The target is mitochondrial thioredoxin-dependent peroxide reductase.

Target sequence: MAAAAGRLLWSSVARHASAISRSISASTVLRPVASRRTCLTDILWSASAQGKSAFSTSSSFHTPAVTQHAPYFKGTAVVNGEFKELSLDDFKGKYLVLFFYPLDFTFVCPTEIVAFSDKANEFHDVNCEVVAVSVDSHFSHLAWINTPRKNGGLGHMNITLLSDITKQISRDYGVLLESAGIALRGLFIIDPNGVVKHLSVNDLPVGRSVEETLRLVKAFQFVETHGEVCPANWTPESPTIKPSPTASKEYFEKVHQ

Starting minibinder: GEEEERYLERMEEFLELLAEVLAKLGASEEEIEATVRRIAEHGPTEENIEALIEALREMARNL

Backbone model:
């Protein structure tokens, strides 16, 4: 019963999806940069709905900021090929790198996600978890993970993919591009108490540095343990600054020799 | 031109296979439609699409 119903459903949906794809691709994909026809259609449609438009309140009133508690999140994630419910509370006592990407099955996203996954053991070694978020469903995430890297997929993942199908997480984190309904490339480093230590947001075409992310996690942990300040371009082997006038002189004498 | 029409045919096949895979994994019709629409607007490049089609065919067969 369920298997037969599933086959009938996907056949119907596949034909409907094909019709939508032809309509959208003919107007959008072939002329992405200079197409004014798509914009005019969107403008006309927006004008007809203008009387019921409301301002988005999520980014204006609840924009995350360094020193503040990160917005709560909850959703279905893919963890080691299985669906699991996750929330911010599951990361208490650990550092969390929560990063957003626009969409599954795109050319820029897999390089960035794969790079974080390939470094997952280094994050785990410093008690840090890494979670990637997009507005795609957890089914799409699993399909992309099951797609080999040679085919443009993610392949096996050592990091978690969290679904934001309702877009509420992306909205609460201030990274939802409302016009397109996809997330900007936001990255948040959240400490074991749920406090935001770092955030960055890139425009869609440019991925983030895994090495810089790991460096920042280690730097915040070093400060917490030693009470010393990490100077510009700090690495774990670099000297640090004691936060007092007398003690800091040692650092400045050492680096300005 | 002829290359653009071929790309659209490839995109159509990619999206049909993706929809089939998502349905077999348990996605609702509404979730599949939303996914297909977003990917059609922002999806794979010409270089990647044939490799993605190949992988999705295999996945659909095995599900």
């Amino acid at each position: 019963m369920a298997a037969a119903a599933g086959r009938l459903l996907w056949s119907s949906v596949a034909r409907h999806a094909s019709a939508i794809s032809r309509s959208i691709s003919a107007s959008t994909v072939l002329r992405p940069v200079a197409s004014r026809r798509t914009c005019l259609t969107d403008i006309l449609w927006s004008a007809s709905a203008q009387g019921k438009s409301a301002f988005s309140t999520s980014s204006s009133f609840h924009t995350p900021a360094v020193t503040q508690h990160a917005p709560y999140f909850k959703g279905t994630a893919v963890v080691n090929g299985e669906f699991k419910e996750l929330s911010l509370d599951d990361f208490k006592g650990k550092y969390l790198v929560l990063f957003f990407y626009p969409l599954d099955f795109t050319f820029v996203c897999p390089t960035e996600i794969v790079a974080f996954s390939d470094k997952a053991n280094e994050f785990h070694d410093v008690n840090c978890e890494v979670v990637a978020v997009s507005v795609d469903s957890h089914f799409s995430h699993l399909a992309w993970i099951n797609t080999p890297r040679k085919n443009g997929g993610l392949g096996h993942m050592n990091i978690t993919l969290l679904s934001d199908i309702t877009k509420q997480i992306s909205r609460d984190y201030g990274v939802l591009l409302e016009s397109a309904g996809i997330a900007l490339r936001g990255l948040f480093i959240i400490d074991p108490n749920g406090v935001v230590k770092h955030l960055s947001v890139n425009d869609l075409p440019v991925g983030r540095s895994v090495e810089e992310t790991l460096r920042l996690v280690k730097a915040f942990q070093f400060v917490e343990t030693h009470g010393e300040v990490c100077p510009a371009n700090w690495t774990p082997e670099s000297p640090t600054i004691k936060p007092s006038p007398t003690a800091s002189k040692e650092y400045f004498e050492k680096v300005h020799q | 031109g002829e290359e653009e029409e071929r790309y659209l045919e490839r995109m159509e096949e990619f999206l049909e296979l993706l929809a089939e895979v998502l349905a077999k994994l348990g996605a609702s019709e509404e979730e599949i439609e939303a996914t297909v629409r977003r990917i059609a607007e922002h999806g794979p490049t010409e270089e990647n699409i044939e490799a993605l089609i190949e992988a999705l065919r295999e996945m659909a067969r095995n599900l």

Every structure and binding outcome described here is a computational prediction, not a measurement.

The first variant makes the changes P44A, T45P and L52Y in the binder. Loop residue P44 grazes target F105, T45 rests on target F107, and L52, in helix 3, lies against target F105 and G152. The predicted effect on binding is favorable, and this becomes the reference for further changes. A44 makes no lasting contact and P45 stays on F107, while Y52 adds packing on target T147 and N151 and hydrogen bonds to W144 and the G152 backbone. A ring with a polar tip plausibly suits this partly polar site, though the loop changes may contribute.

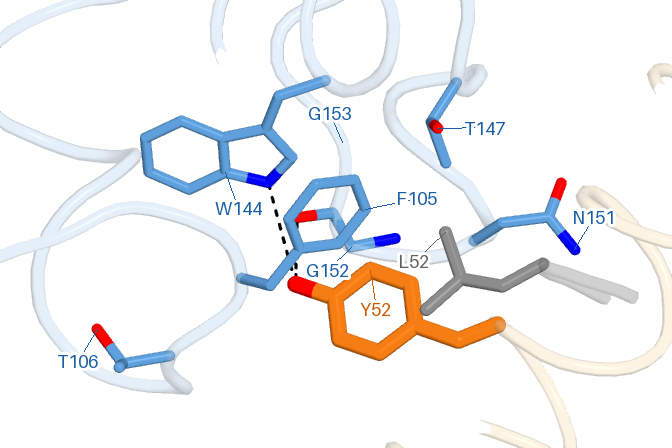
L52Y, with the old side chain gray, the new one orange, and target residues including F105, W144 and G152 blue. Each close-up shows one of several predicted models, with close polar atoms joined by dashes; only those that persist from model to model count as bonds in the text.

Next come H42Y and M59Q. In helix 2, H42 touches target L103; in helix 3, M59 touches target A143 and N146. Affinity is expected to increase, and both changes join the reference. Y42 extends across target L103, F107 and I182, while Q59 hydrogen-bonds to target T147 and the backbone of A143 and N146. Either the broader hydrophobic cover or the amide's polar pairing could account for the gain.

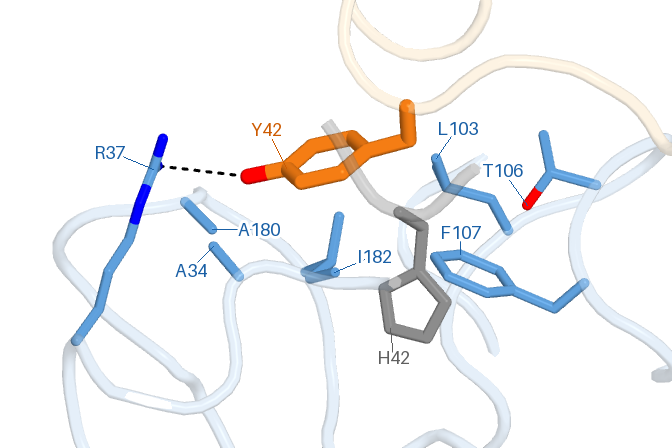
H42Y beside target L103, F107 and I182.

A27V, A40W, Y42W and G43T alter residues that meet target F139, I20, the L103 patch and, faintly, T106, respectively. The variant is predicted to lose much of its affinity, so the reference stands. No reliable binding pose emerges, leaving crowding by the tryptophans as only a guess.

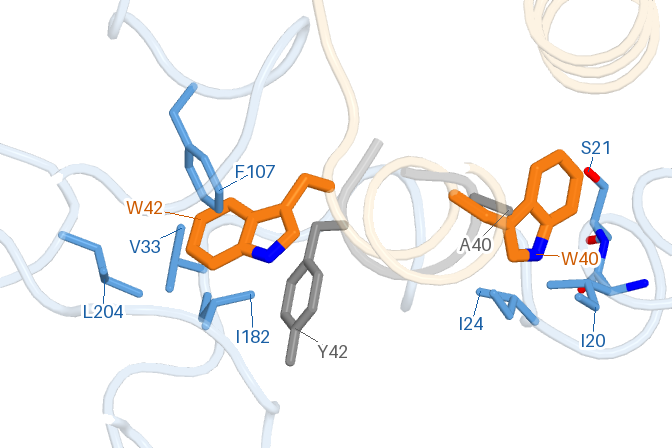
Y42W and A40W, superposed on the reference pose, near target I20, F107 and I182.

E12D, T35Y and A40Y replace a glutamate hydrogen-bonded to target S18, a threonine grazing target S140 and an alanine on target I20. The computed effect is unfavorable, and none is kept. Y35 hydrogen-bonds to target D136 and S140, and Y40 lies against target S21, I24 and S25, but D12 loses S18. The binder also shifts, taking its I39 off target F105 and its Y42 off target F107, which may cost more than the new contacts repay.

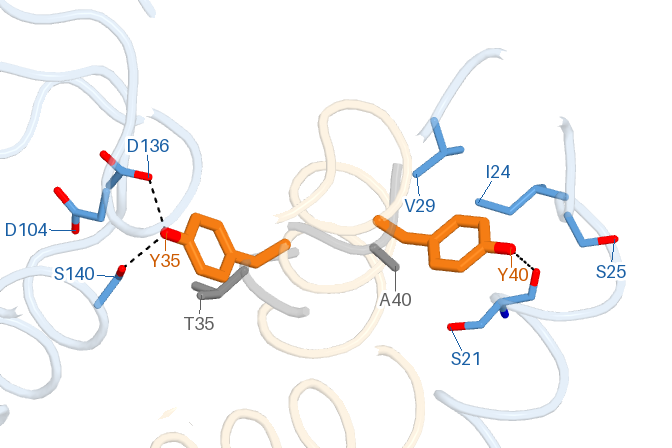
A40Y and T35Y with target S21, I24, D136 and S140.

Y52L and A55M both fall in helix 3, where Y52 spans target F105, T147, N151 and G152, and A55 touches N151. Affinity is expected to decrease sharply, and the reference is unchanged. M55 reaches target T147 and P148, but L52 keeps only its packing on F105 and G152, without the backbone hydrogen bond. Losing the tyrosine seems the likelier cause, although the methionine could also drive the accompanying shift in pose.

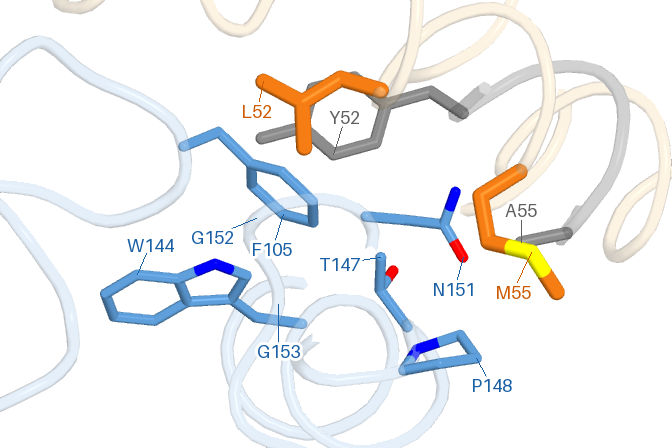
Y52L and A55M among target F105, T147, P148 and G152.

A27V and Q59H change the loop alanine on target F139 and the glutamine bonded to target A143, N146 and T147. This variant loses a great deal of predicted affinity and is dropped. It cannot be placed on the target with confidence, so contacts do not tell us which change is responsible.

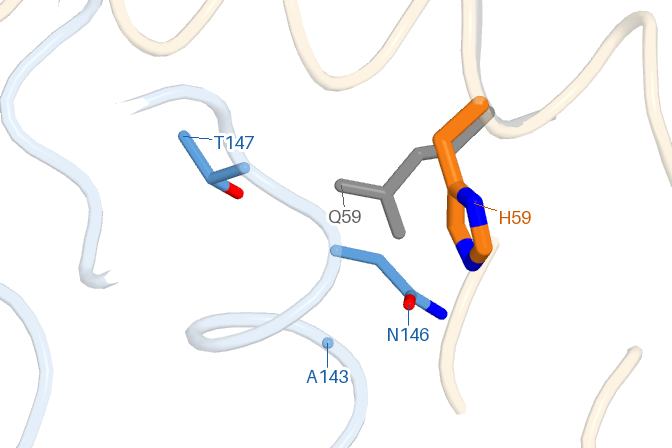
Q59H, superposed on the reference pose, beside target A143, N146 and T147.

L25Y alters a helix 1 contact with target A143, and I39L a helix 2 contact with target F105 and T106. The modelled effect is essentially null, so the reference stays. Y25 adds packing on target F139 and L142 and a hydrogen bond to N146, while binder L39, Y42 and Y52 lose target T106, F107 and T147, respectively. Gains and losses may simply cancel.

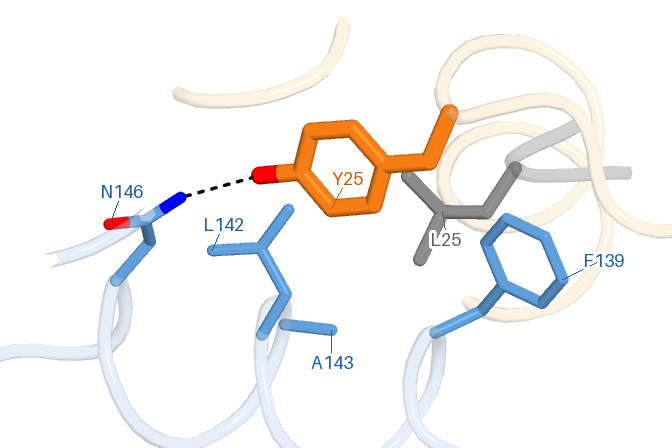
L25Y with target F139, L142, A143 and N146.

Now take E12A, E16Y, E29S and Y52T. The glutamates meet target S18, W10 (only lightly) and S12, respectively, and Y52 occupies its site by target F105. Predicted affinity decreases, and the changes are discarded. Y16 finds target H16 and I20, but A12 and S29 give up their hydrogen bonds. T52 still touches F105 and bonds to the target's N151 backbone, yet is probably too short to replace the ring.

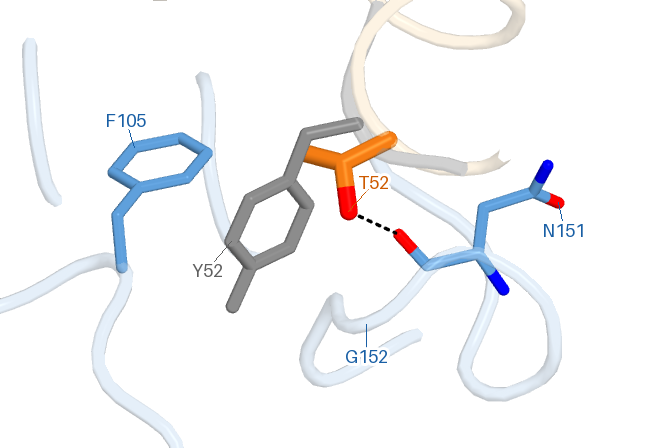
Y52T near target F105, N151 and G152, with the old binder superposed on the new pose.

Another variant combines F14M, I39V, N48R and A51R. F14 lies on target F105, and I39 on target F105 and T106; in helix 3, N48 skims target N151 and G152, and A51 makes a backbone hydrogen bond to N151. The variant is predicted to gain affinity and becomes the reference. R48 now hydrogen-bonds to the backbone of target T106, F107 and V108, whereas M14, V39 and R51 retain old partners. Binder E54 and L56 also pick up target N151 and F105, respectively. Arginine's reach and its donors suit exposed loop carbonyls, making R48 a likely contributor, though it is not tested alone.

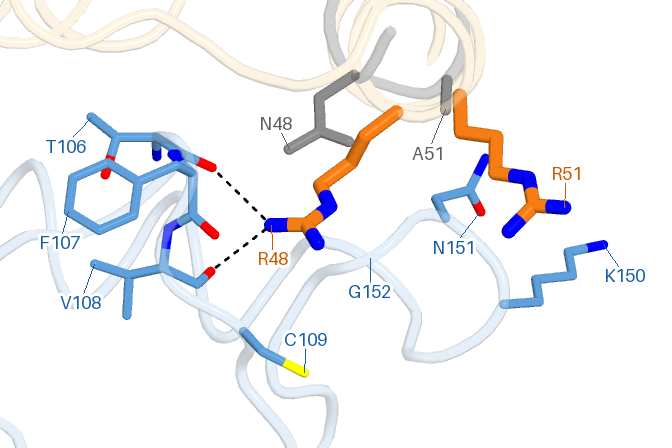
N48R and A51R with target T106, F107, V108 and N151.

V36I, A40M and R51K involve a valine on target V13, an alanine now without a steady partner, and the arginine on target N151. The predicted effect is about neutral, and the reference is retained. I36 only brushes V13, M40 finds no partner, and K51 reproduces the arginine's contacts, presumably because a backbone hydrogen bond asks little of the side chain.

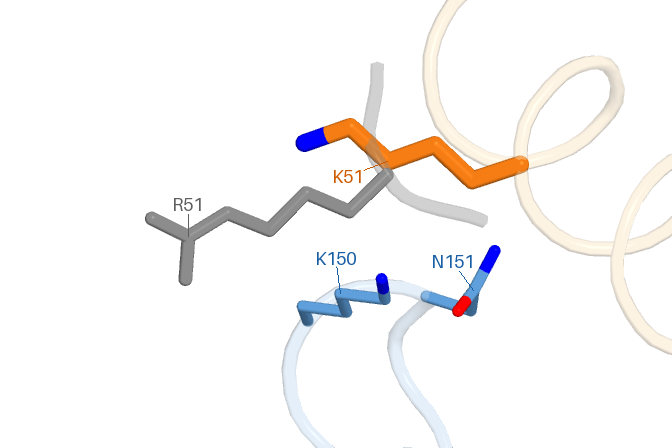
R51K beside target K150 and N151.

In L8F, A27Y, E29N and R51Y, the outgoing L8 and E29 have no stable contacts, while A27 touches target F139 and R51 target N151. Affinity is expected to fall steeply, and nothing is carried forward. There is no trustworthy pose to inspect. Both A27V variants behave similarly, which hints at limited room near F139, but each carries other changes.

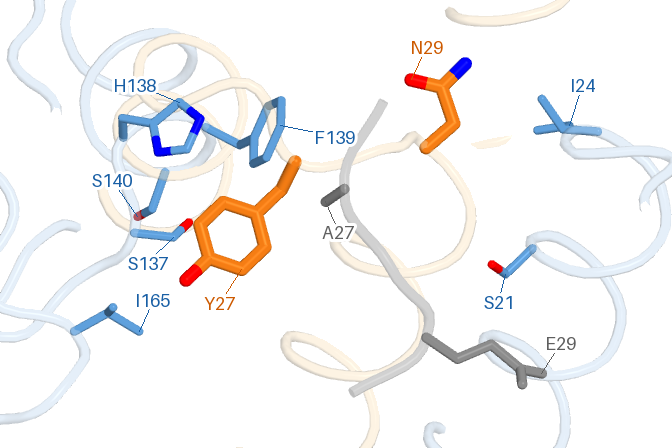
A27Y and E29N, superposed on the reference pose, near target S21, I24 and F139.

A19W and Y52N replace a helix 1 alanine grazing target A17 and the tyrosine bonded to target W144 and G152. The variant suffers a large loss of modelled affinity and is set aside. W19 scarcely reaches target S12, N52 makes only glancing contacts, and binder M14 leaves target F105. Polarity without the ring's size appears insufficient at position 52.

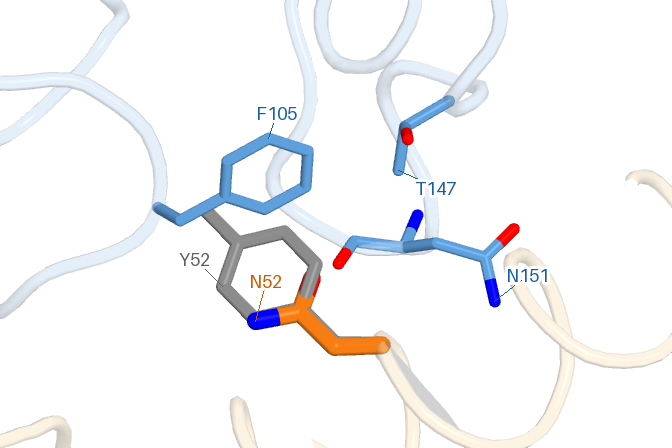
Y52N near target F105, T147 and N151, with the old binder superposed on the new pose.

L22Y and R48F change a helix 1 leucine on target F139 and the arginine holding the target's T106 to V108 backbone. The computed effect is strongly unfavorable, so the reference holds. Phenylalanine cannot donate the arginine's hydrogen bonds, but without a dependable pose that explanation is tentative.

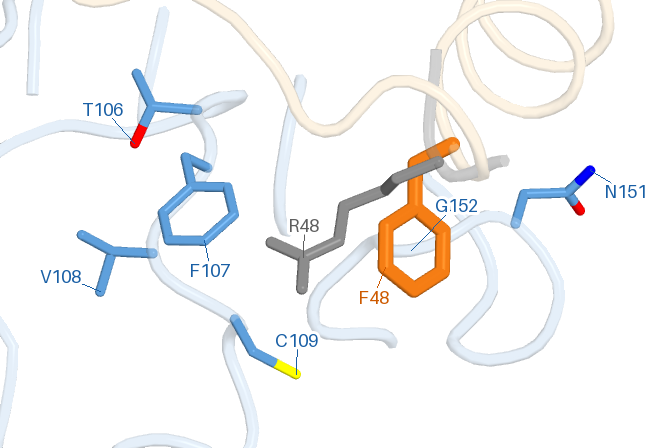
R48F beside target T106, F107 and V108.

M14Y, Y42S and Q59Y touch different parts of the site: M14 sits on target F105, Y42 covers target L103, T106, F107 and I182 and bonds to the A180 backbone, and Q59 engages target A143, N146 and T147. Affinity is predicted to drop substantially, and the variant is not kept. Y14 bonds to the F105 backbone and Y59 to N146, but S42 retains only T106 and F107. Binder G43, A44 and R48 also lose contacts with that target loop, suggesting that the ring at 42 helps seat its neighbors.

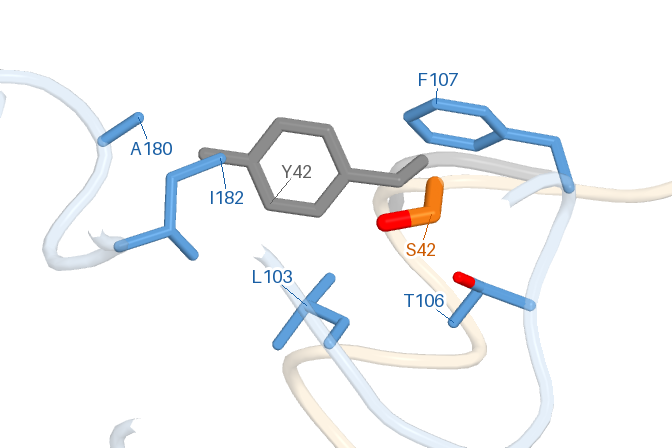
Y42S with target L103, T106, F107, A180 and I182.

With E29S, R38V and R48Y, the residues replaced are an unengaged glutamate, an arginine on target L103 near the like-charged K167, and the arginine bonded to the target's loop backbone. The variant is predicted to lose considerable affinity, leaving the reference in place. V38 keeps L103 without the charge conflict, but Y48 rests on target G152 instead of bonding to the loop. Any electrostatic relief is apparently outweighed.

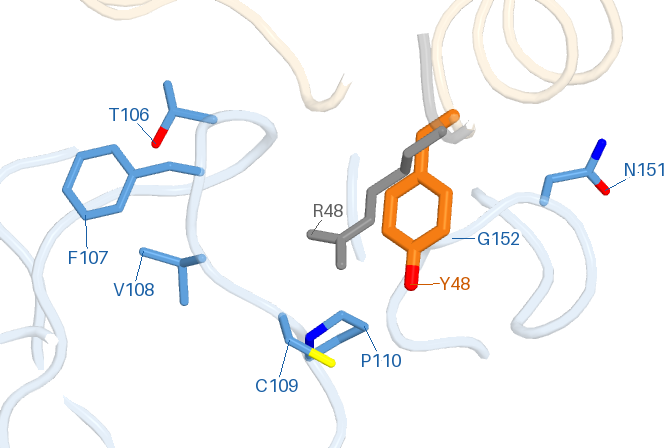
R48Y among target T106, F107, V108 and G152.

L8W, G26M, R37F and R48I replace the unengaged L8 and R37, a loop glycine skimming target F139, and that same backbone-binding R48. The predicted effect is unfavorable, and the changes are not adopted. W8 and M26 make only marginal contact, and F37 nothing steady. I48 leans on target F107, but hydrophobic contact seems a poor substitute for the lost hydrogen bonds.

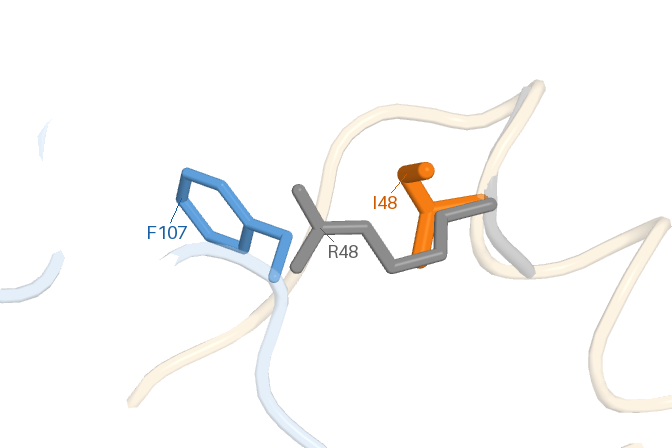
R48I beside target F107, with the old binder superposed on the new pose.

The best design carries F14M, I39V, H42Y, P44A, T45P, N48R, A51R, L52Y and M59Q, and is predicted to bind far better than the starting one.

Final sequence: GEEEERYLERMEEMLELLAEVLAKLGASEEEIEATVRRVAEYGAPEERIERYIEALREQARNL

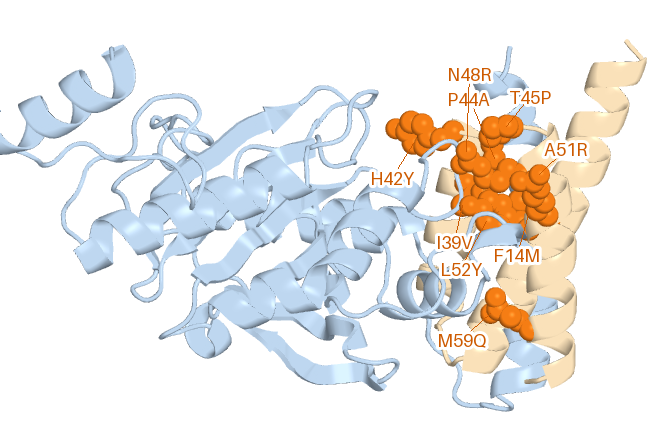
The final complex, with the target pale blue, the binder pale orange and the changed side chains as orange spheres.

The predictions favor a binder that covers the target's hydrophobic L103, F105 and F107 while hydrogen-bonding to nearby backbone. That means tyrosines at binder positions 42 and 52, each combining packing with polar bonding; a long donor, arginine, at 48 for the target's T106 to V108 backbone; and glutamine at 59 for target A143 and T147. Nonpolar binder residues at 14, 18 and 56 surround target F105, and those at 22, 25 and 27 meet the target helix bearing F139 and A143. Binder position 51 appears to accept arginine or lysine.

Because the changes come in groups, each assignment is an inference. Still, the predictions disfavor shrinking either tyrosine, putting aromatic or aliphatic residues at 48, and possibly enlarging A27. They also give little reason to add peripheral bulk, especially where it draws the binder away from target F105 and F107.